# Antibody Fv design against an Oscillospiraceae thioredoxin

Target, thioredoxin from an Oscillospiraceae bacterium: MTELTQKNYHAEVENSGIPVLIEFSANPTLPAELTEKYQDQCKFCRVDVSKQALFAKKFELVHLPTSILLHDGKIVQRISGKRSDAQWKKILNLD

Starting Fv, numbered sequentially along each chain (H: marks heavy, L: light, and target residues have no prefix): VH: QVQLVQSGAEVKKPGASVKVSCKASGYTFTDAFMHWVRQAPGQRLEWMGWIFPRSGLTRYSQKFQDRVTITRDTSTTTAYMELSSLRSEDTAVYYCALSYFSPDNELKSIWGQGTMVTVSS VL: DIVMTQSPDSLAVSLGERATINCKSSQSLQQLNTDENYLAWYQQKPGQPPNLLIYWGSTRASGVPDRFSGSGSGTDFTLTISSLQAEDVAVYYCHQTYTTPLTFGGGTKVEIK

Backbone model:
């Protein structure tokens, strides 16, 4: 799972040829099995809000954790709270 | 048990500033957004902004951006909202609020008791 | 900003009868590929802060009686009180939790008829 900073945001998110899911959290909540299994269908990224808090402002976050789904650098969905593997598969339309 | 306790009511003249405090207990103060919301008499709730206490980063409503300052003191687990250049239409009850997901993934919504701020000449 | 519009402004209902409150958002609050909507309902009694009833459109908050239910999707939402009790006299607000700025409906005052 890729750690996002201002240095790599353009390359990882805007230049992605697949959907990008960014988790904004103080502590990681995305299941490791999910992120490893489906990495060819969705790029899984994380922002550590304690280190990169300006992204929380940029994306107009309401709660933590929140995940942002992007296609071609554009926000298509916001997902608040934790989710199971099955819920993420449904949200992300995987399998 | 999470609690938010706010400072007492204030009476101010137009042009003054007010600073409302909100002391948090019973949770890790640094790990959730703390929101400030006001309610004028008989009116809807109106969001003013949030603070992320770990970093001190704030997000303000555009309406209040020029006049509101939200701060915190992590050593006392207290947040502060300061509204400057007060007008009569700033008469309202001011709330601090926490909204966070519990370990069981349930949304918790905890509000302070409210602080009445009256602006009159 | 997402505009939240409630109707009616006030509602008088007999004890034990059904109360229905409507809320419309200026844009969809639905999370794609799910039944979840970023819409909450609050109850506020005089002199008290708001109290959370429903979140994600239809999820009842802990400790909220079964007579409260949320339904709807996208831009149209409903709070239903299936059998009004005396303690349910309050103002009810819908509220979007999708993005900042957070916005609230104008409120619906519920009274005993």
């Amino acid at each position: 799972m890729t750690e996002l900073t201002q240095k790599n945001y353009h390359a990882e998110v805007e230049n992605s040829g697949i959907p990008v899911l960014i988790e904004f959290s103080a502590n990681p909540t995305l299941p490791a099995e999910l992120t490893e299994k489906y990495q060819d269908q969705c790029k899984f990224c994380r922002v550590d809000v304690s280190k990169q808090a300006l992204f929380a402002k940029k994306f107009e976050l309401v709660h933590l954790p929140t995940s942002i789904l992007l296609h071609d650098g554009k926000i298509v969905q916001r997902i608040s709270g934790k989710r199971s593997d099955a819920q993420w598969k449904k949200i992300l339309n995987l399998d | 048990q999470v609690q938010l306790v706010q400072s007492g009511a204030e009476v101010k003249k137009p042009g003054a500033s007010v600073k409302v405090s909100c002391k948090a207990s019973g949770y890790t103060f640094t790990d959730a957004f703390m929101h400030w919301v006001r309610q004028a008499p008989g009116q809807r709730l109106e969001w003013m902004g949030w603070i992320f206490p770990r970093s001190g980063l704030t997000r303000y409503s555009q309406k209040f951006q020029d006049r509101v300052t939200i701060t915190r003191d992590t050593s006392t687990t207290t947040a502060y909202m300061e509204l400057s250049s007060l007008r009569s239409e700033d008469t309202a009850v001011y709330y601090c609020a926490l909204s966070y997901f519990s370990p069981d993934n349930e949304l918790k919504s905890i509000w302070g008791q409210g602080t009445m701020v009256t602006v009159s000449s | 900003d997402i505009v939240m519009t409630q109707s009616p402004d006030s509602l008088a209902v007999s004890l034990g009868e059904r109360a229905t409150i409507n809320c419309k958002s200026s844009q969809s609050l639905q999370q794609l590929n799910t039944d979840e909507n970023y819409l909450a309902w609050y109850q506020q009694k005089p002199g008290q802060p708001p109290n959370l009833l429903i979140y994600w459109g239809s999820t009842r908050a802990s400790g909220v009686p079964d007579r409260f239910s949320g339904s709807g999707s996208g831009t149209d939402f409903t709070l239903t009180i299936s059998s009004l009790q005396a303690e349910d006299v309050a103002v009810y607000y819908c509220h979007q939790t999708y993005t900042t700025p957070l916005t609230f409906g104008g409120g619906t005052k519920v009274e005993i008829k």

The structures and binding outcomes here are all computer predictions, based on a model's assessment of the interface rather than on measurement.

1. The first round swaps H:Leu57 to Val in CDR-H2, and predicted affinity increases. Leucine lies against the target helix at Ala53 and Lys57, and valine keeps these contacts while adding Leu54. Next door, the backbone of H:Thr58 gains a hydrogen bond to Lys57, and farther away L:Trp56 gains one to Ser80. The shorter side chain may let the loop settle closer to the helix. This design becomes the template.

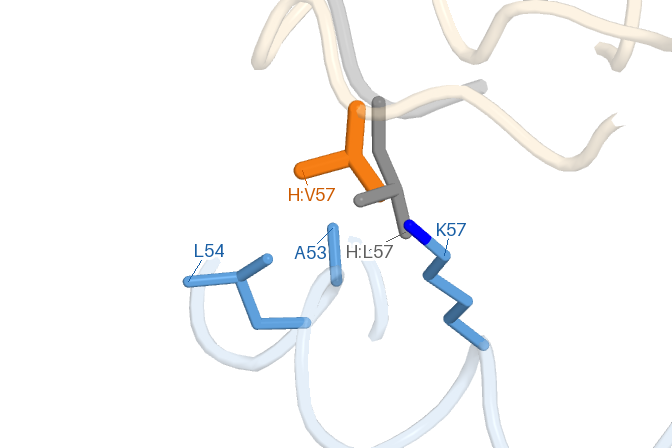
H:Leu57 to Val beside Ala53, Leu54 and Lys57, with the old side chain in gray, the new one in orange and target residues in blue. Throughout, dashed lines are the polar contacts of just the one model drawn; the text goes by what most predictions agree on, which may be fewer bonds.

2. Swapping H:Phe52 to Arg, also in CDR-H2, ranks worse than the template. The phenyl ring covers Val49, Ser50 and Leu64, whereas arginine reaches only Leu64. H:His35 and H:Trp50 lose their hydrogen bonds to the backbone of Val62 and Leu61, and H:Val57 leaves Leu54. A flexible, charged side chain is probably a poor substitute for a flat ring on this largely nonpolar patch. The template keeps phenylalanine.

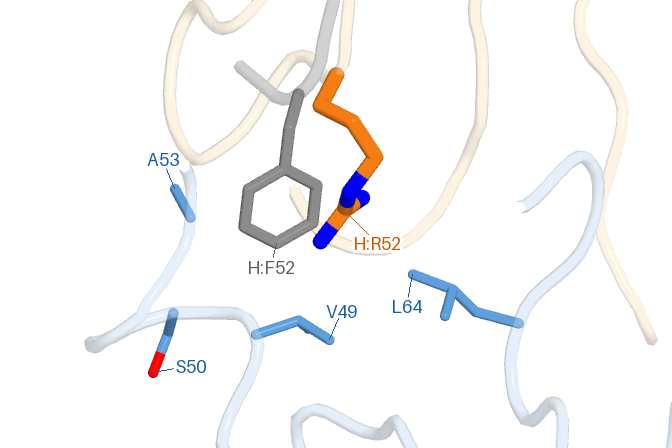
H:Phe52 to Arg, shown with target Val49, Ser50, Ala53 and Leu64.

3. In CDR-L3, L:Thr99 to Glu is predicted to be damaging. Threonine only grazes Glu60, Val62 and Arg78, and glutamate finds no lasting partner. Although H:His35 gains contact with Val62, L:Tyr98 comes off Arg78, L:Thr100 loses its main-chain hydrogen bond with Glu60, and L:Trp56 loses its bond to Ser80. Repulsion from Glu60 may be unsettling the loop, with no salt bridge to Arg78 to compensate. The swap is dropped.

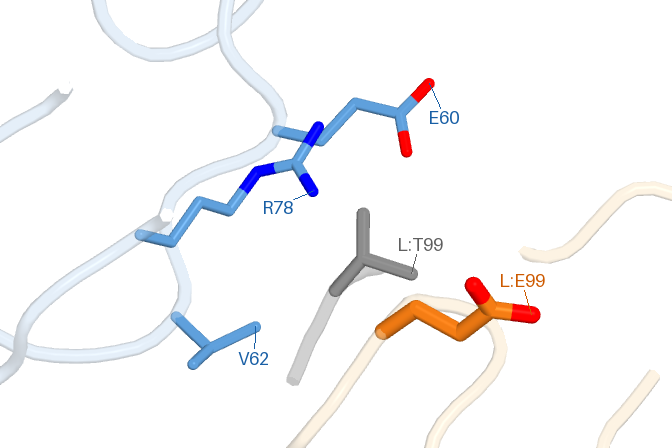
L:Thr99 to Glu near target Glu60, Val62 and Arg78.

4. With H:Val57 to Tyr, predicted affinity decreases. Tyrosine touches Ala53, Leu54 and Lys57 just as valine does, but the hydrogen bonds from H:Thr58 to Lys57 and from L:Trp56 to Ser80 disappear. Since both leucine and tyrosine rank below valine, the likely lesson is that a compact side chain fits best against this helix. Valine stays.

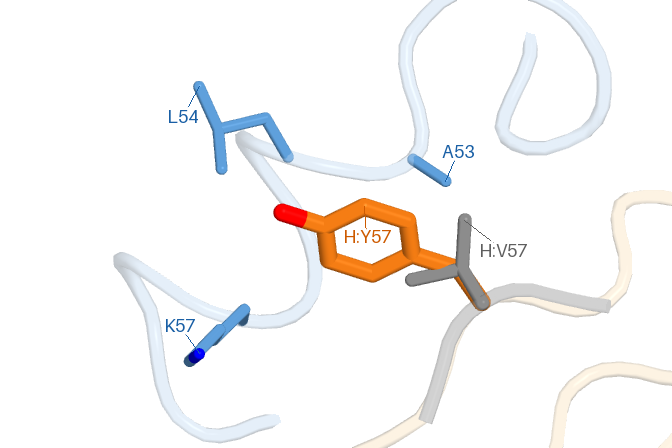
H:Val57 to Tyr alongside target Ala53, Leu54 and Lys57.

5. H:Phe101 to Leu, in CDR-H3, is predicted to be tolerated, ranking about level with the template. Phenylalanine spans His63, Ser80 and Gly81, while leucine retains only Ser80. The backbone of H:Pro103 also loses its hydrogen bond to Lys82, and L:Trp56 parts from Ser80 and Arg83. The contacts do not explain why these losses cost so little. With nothing gained, the template is unchanged.

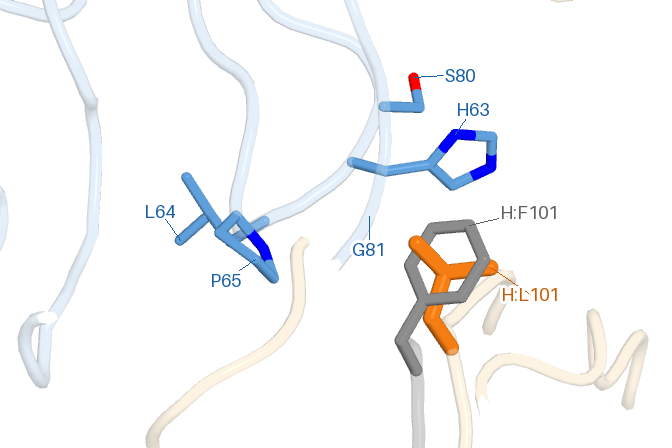
H:Phe101 to Leu, with target His63, Leu64, Pro65, Ser80 and Gly81.

6. The swap of L:Thr100 to Arg in CDR-L3 ranks far worse. Threonine rests against Glu60, and their backbones share a hydrogen bond. Arginine stays in contact and forms a salt bridge with Glu60, but the backbone bond is gone. L:Tyr98 trades its packing against Arg78 for a hydrogen bond made through its own backbone, L:Gln31 gains a bond to Gln77, and L:Trp56 loses its bond to Ser80. The charge pair apparently cannot replace the close main-chain fit that threonine allows, and the swap is discarded.

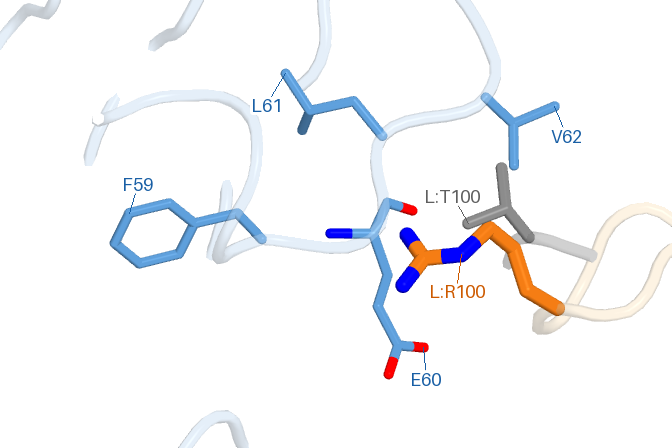
L:Thr100 to Arg next to target Phe59, Glu60, Leu61 and Val62.

7. Predicted affinity is essentially unchanged by L:Thr99 to Val. Valine sits against Glu60 and Arg78 more firmly than threonine does, and L:Tyr38 picks up contact with Ser80. Read with round 3, this suggests that the position accepts a small, uncharged side chain, with or without a hydroxyl, more readily than a longer acidic one. The template retains threonine.

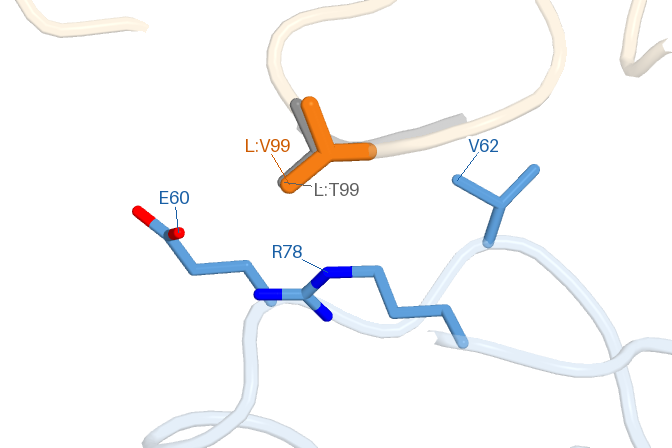
L:Thr99 to Val amid target Glu60, Val62 and Arg78.

8. Changing H:Arg54 to Gly in CDR-H2 leaves the ranking about the same. Arginine leans on Ser50, glycine makes no persistent target contact, and the rest of the interface holds. Because the whole side chain can go without a clear penalty, its contact with Ser50 probably contributes little. The swap is not carried forward.

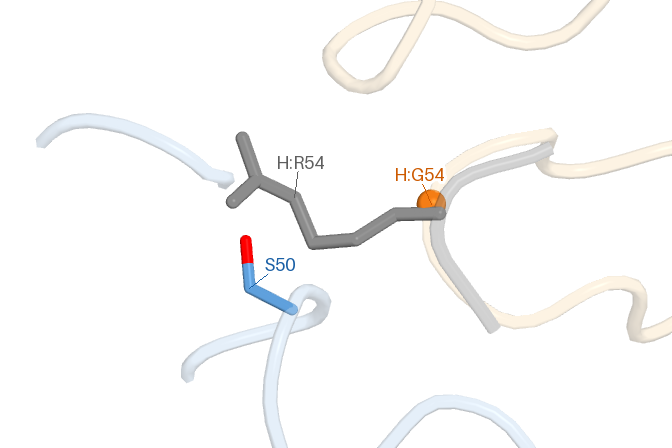
H:Arg54 to Gly near target Ser50.

9. For L:Tyr98 to Ile in CDR-L3, the prediction is a decrease in affinity. Tyrosine lies against Arg78, on a target strand, and isoleucine hardly reaches it. L:Gln31 gains a hydrogen bond to Gln77 but loses contact with Ile79. An aromatic ring offers arginine a broad, electron-rich face that isoleucine lacks, which may account for the drop. The same packing is lost in rounds 3 and 6, which also rank worse. Tyrosine remains in the template.

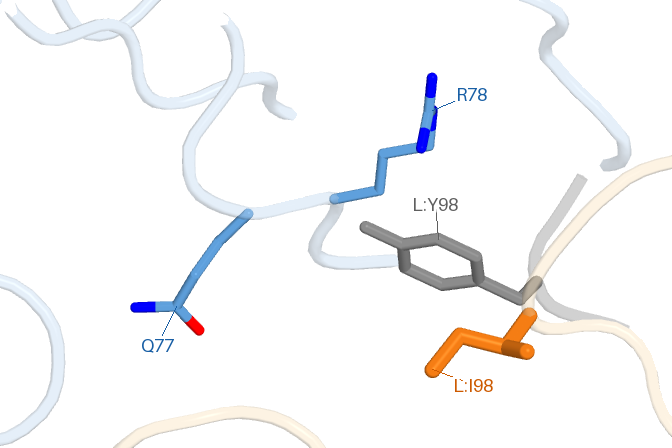
L:Tyr98 to Ile, shown with target Gln77 and Arg78.

10. H:Phe33 to Tyr, in CDR-H1, is predicted to be tolerated. Phenylalanine lies along Leu61, Val62, His63 and Leu64, and tyrosine keeps all but His63. H:His35 and H:Trp50 lose their hydrogen bonds to the target backbone, yet the ranking holds. The retained ring may be what matters most, and the loss of those same bonds is unlikely to explain round 2 by itself. The template does not change.

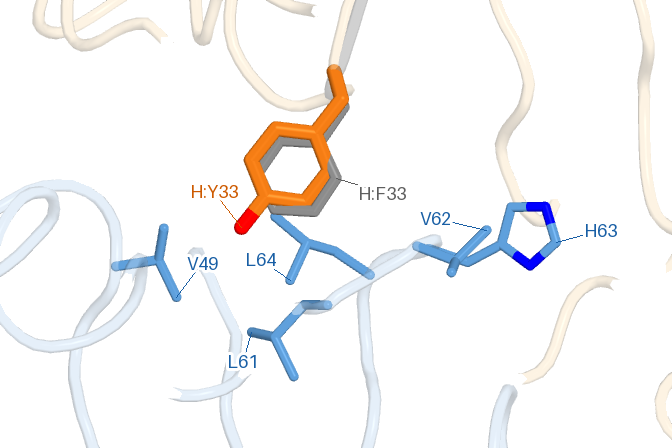
H:Phe33 to Tyr, with target Val49, Leu61, Val62, His63 and Leu64.

11. Replacing H:Leu107 with Asn in CDR-H3 ranks neither better nor worse. Leucine presses against His63, which asparagine only brushes. In the light chain, L:Tyr38 gains contact with Ser80 and L:Tyr98 forms a hydrogen bond to the Arg78 backbone, while L:Trp56 loses its bond to Ser80. Either the leucine contact is minor or the gains offset it. Leucine is kept.

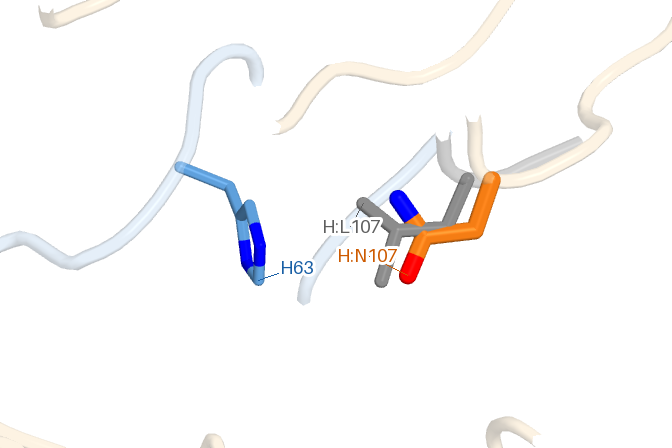
H:Leu107 to Asn beside target His63.

12. The charge reversal H:Asp31 to Lys, in CDR-H1, has no clear effect on predicted affinity. Aspartate makes only glancing contact with Ala26 and Leu64, and lysine does the same while also skimming Asn27. Neither forms a salt bridge with the target, so this position at the rim seems indifferent to the sign of its charge. The template stays as it is.

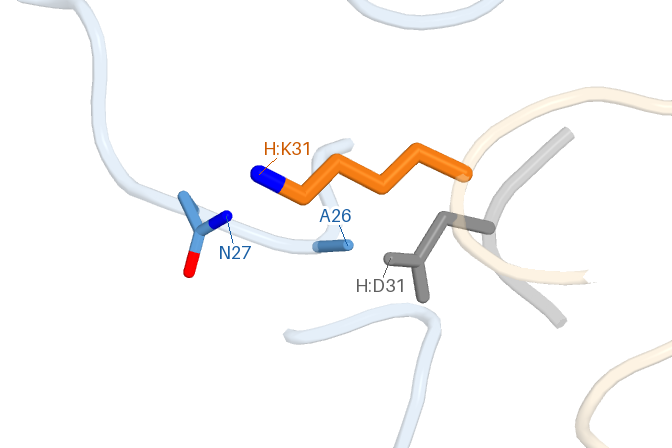
H:Asp31 to Lys near target Ala26 and Asn27.

13. In CDR-H2, H:Thr58 to Asp is predicted to be tolerated but brings no advantage. The backbone hydrogen bond to Lys57 survives, and aspartate adds a salt bridge to the same lysine. Surface charge pairs often yield little, because both partners must give up favorable contact with water, and that may be the case here. The swap is not adopted.

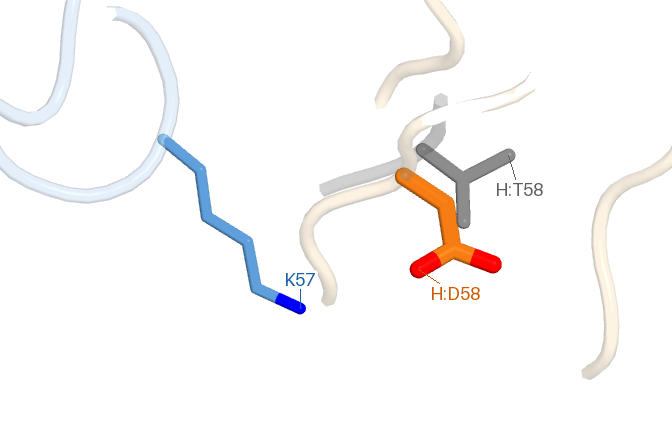
H:Thr58 to Asp next to target Lys57.

14. H:Phe33 to Val ranks far worse than the template. Phenylalanine covers the stretch from Leu61 to Leu64, but with valine the complex has no reliably predicted arrangement, so no new contacts can be described. Given that tyrosine is tolerated in round 10, a large aromatic side chain appears to anchor the Fv here, and valine is probably too small to do so. The template keeps its ring.

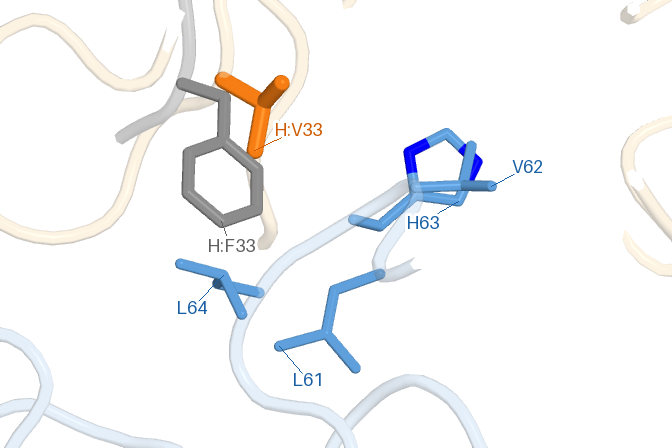
H:Phe33 to Val, shown with target Leu61, Val62, His63 and Leu64.

15. In CDR-L1, L:Tyr38 to Leu is predicted to be advantageous. Tyrosine lies against Arg78 and hydrogen-bonds to the backbone of Arg78 and Ser80. Leucine keeps the nonpolar contact with Arg78 and gives up those bonds, while L:Gln31 now bonds to the Ser80 backbone. The smaller side chain may leave room for glutamine to satisfy the edge of the strand in tyrosine's place. This design becomes the template.

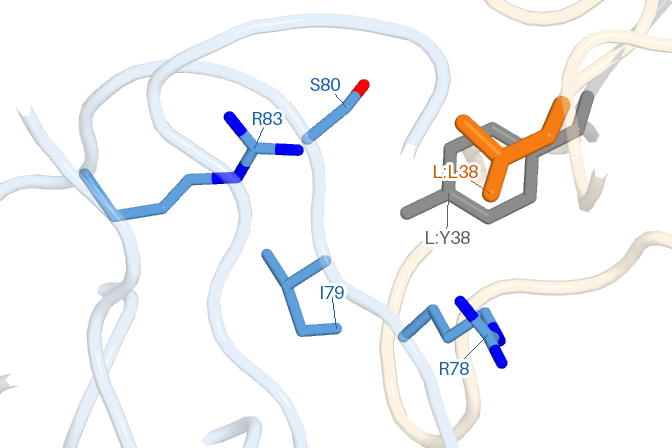
L:Tyr38 to Leu alongside target Arg78, Ile79, Ser80 and Arg83.

16. With H:Arg59 to Asn in CDR-H2, the design ranks better than the template. Arginine touches Lys57 and forms a salt bridge with Glu60. Asparagine retains the Lys57 contact without the bridge, and H:Val57 loses touch with Lys57. The contacts show only losses and so do not explain the gain, though removing a positive charge from beside Lys57 could help. The swap is kept.

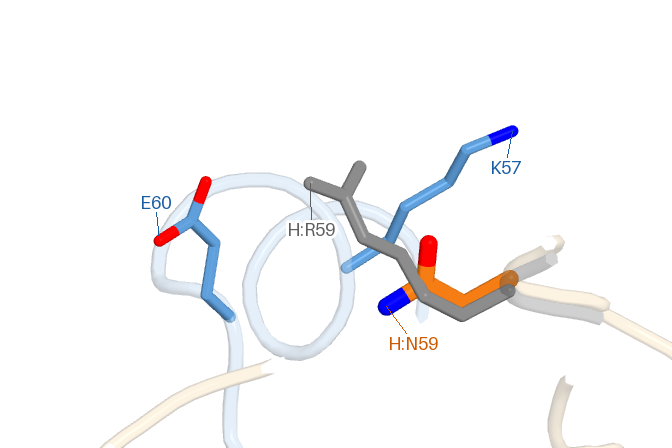
H:Arg59 to Asn, with target Lys57 and Glu60.

The best design overall combines H:Leu57 to Val, L:Tyr38 to Leu and H:Arg59 to Asn. It ranks far better than the starting Fv, and its interface is predicted with confidence.

Final Fv: VH: QVQLVQSGAEVKKPGASVKVSCKASGYTFTDAFMHWVRQAPGQRLEWMGWIFPRSGVTNYSQKFQDRVTITRDTSTTTAYMELSSLRSEDTAVYYCALSYFSPDNELKSIWGQGTMVTVSS VL: DIVMTQSPDSLAVSLGERATINCKSSQSLQQLNTDENLLAWYQQKPGQPPNLLIYWGSTRASGVPDRFSGSGSGTDFTLTISSLQAEDVAVYYCHQTYTTPLTFGGGTKVEIK

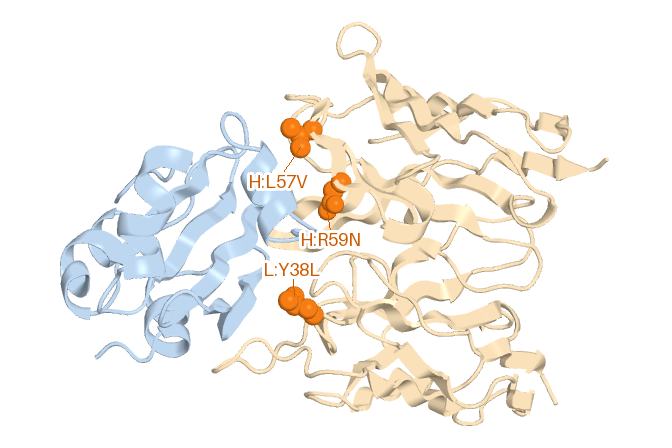
The whole final complex, with the target in pale blue, the Fv in pale orange and the side chains that differ from the start as orange spheres.

On this target, the predictions favor aromatic side chains over the largely nonpolar surface formed by Val49 and Leu61 to Leu64. That means phenylalanine or tyrosine at H:33, and phenylalanine rather than arginine at H:52. Along the helix from Ala53 to Lys57, they favor compact residues, with valine at H:57 and neutral asparagine at H:59.

Around Arg78, the modelled preference is for an aromatic ring at L:98 and leucine at L:38, with L:Gln31 bonding to the Ser80 backbone. Near Glu60, small uncharged residues do best: threonine or valine at L:99, and threonine at L:100, where the main chains pair. H:31, H:54, H:58, H:101 and H:107 each tolerate the one swap tried.

The predictions argue against a small side chain at H:33, a bulky one at H:57, loss of the ring at H:52 or L:98, and long charged residues at L:99 or L:100. They also give no reason to pursue salt bridges to Lys57 or Glu60, since adding one is neutral at H:58 and accompanies a large drop at L:100, while giving one up at H:59 accompanies a rise in predicted affinity.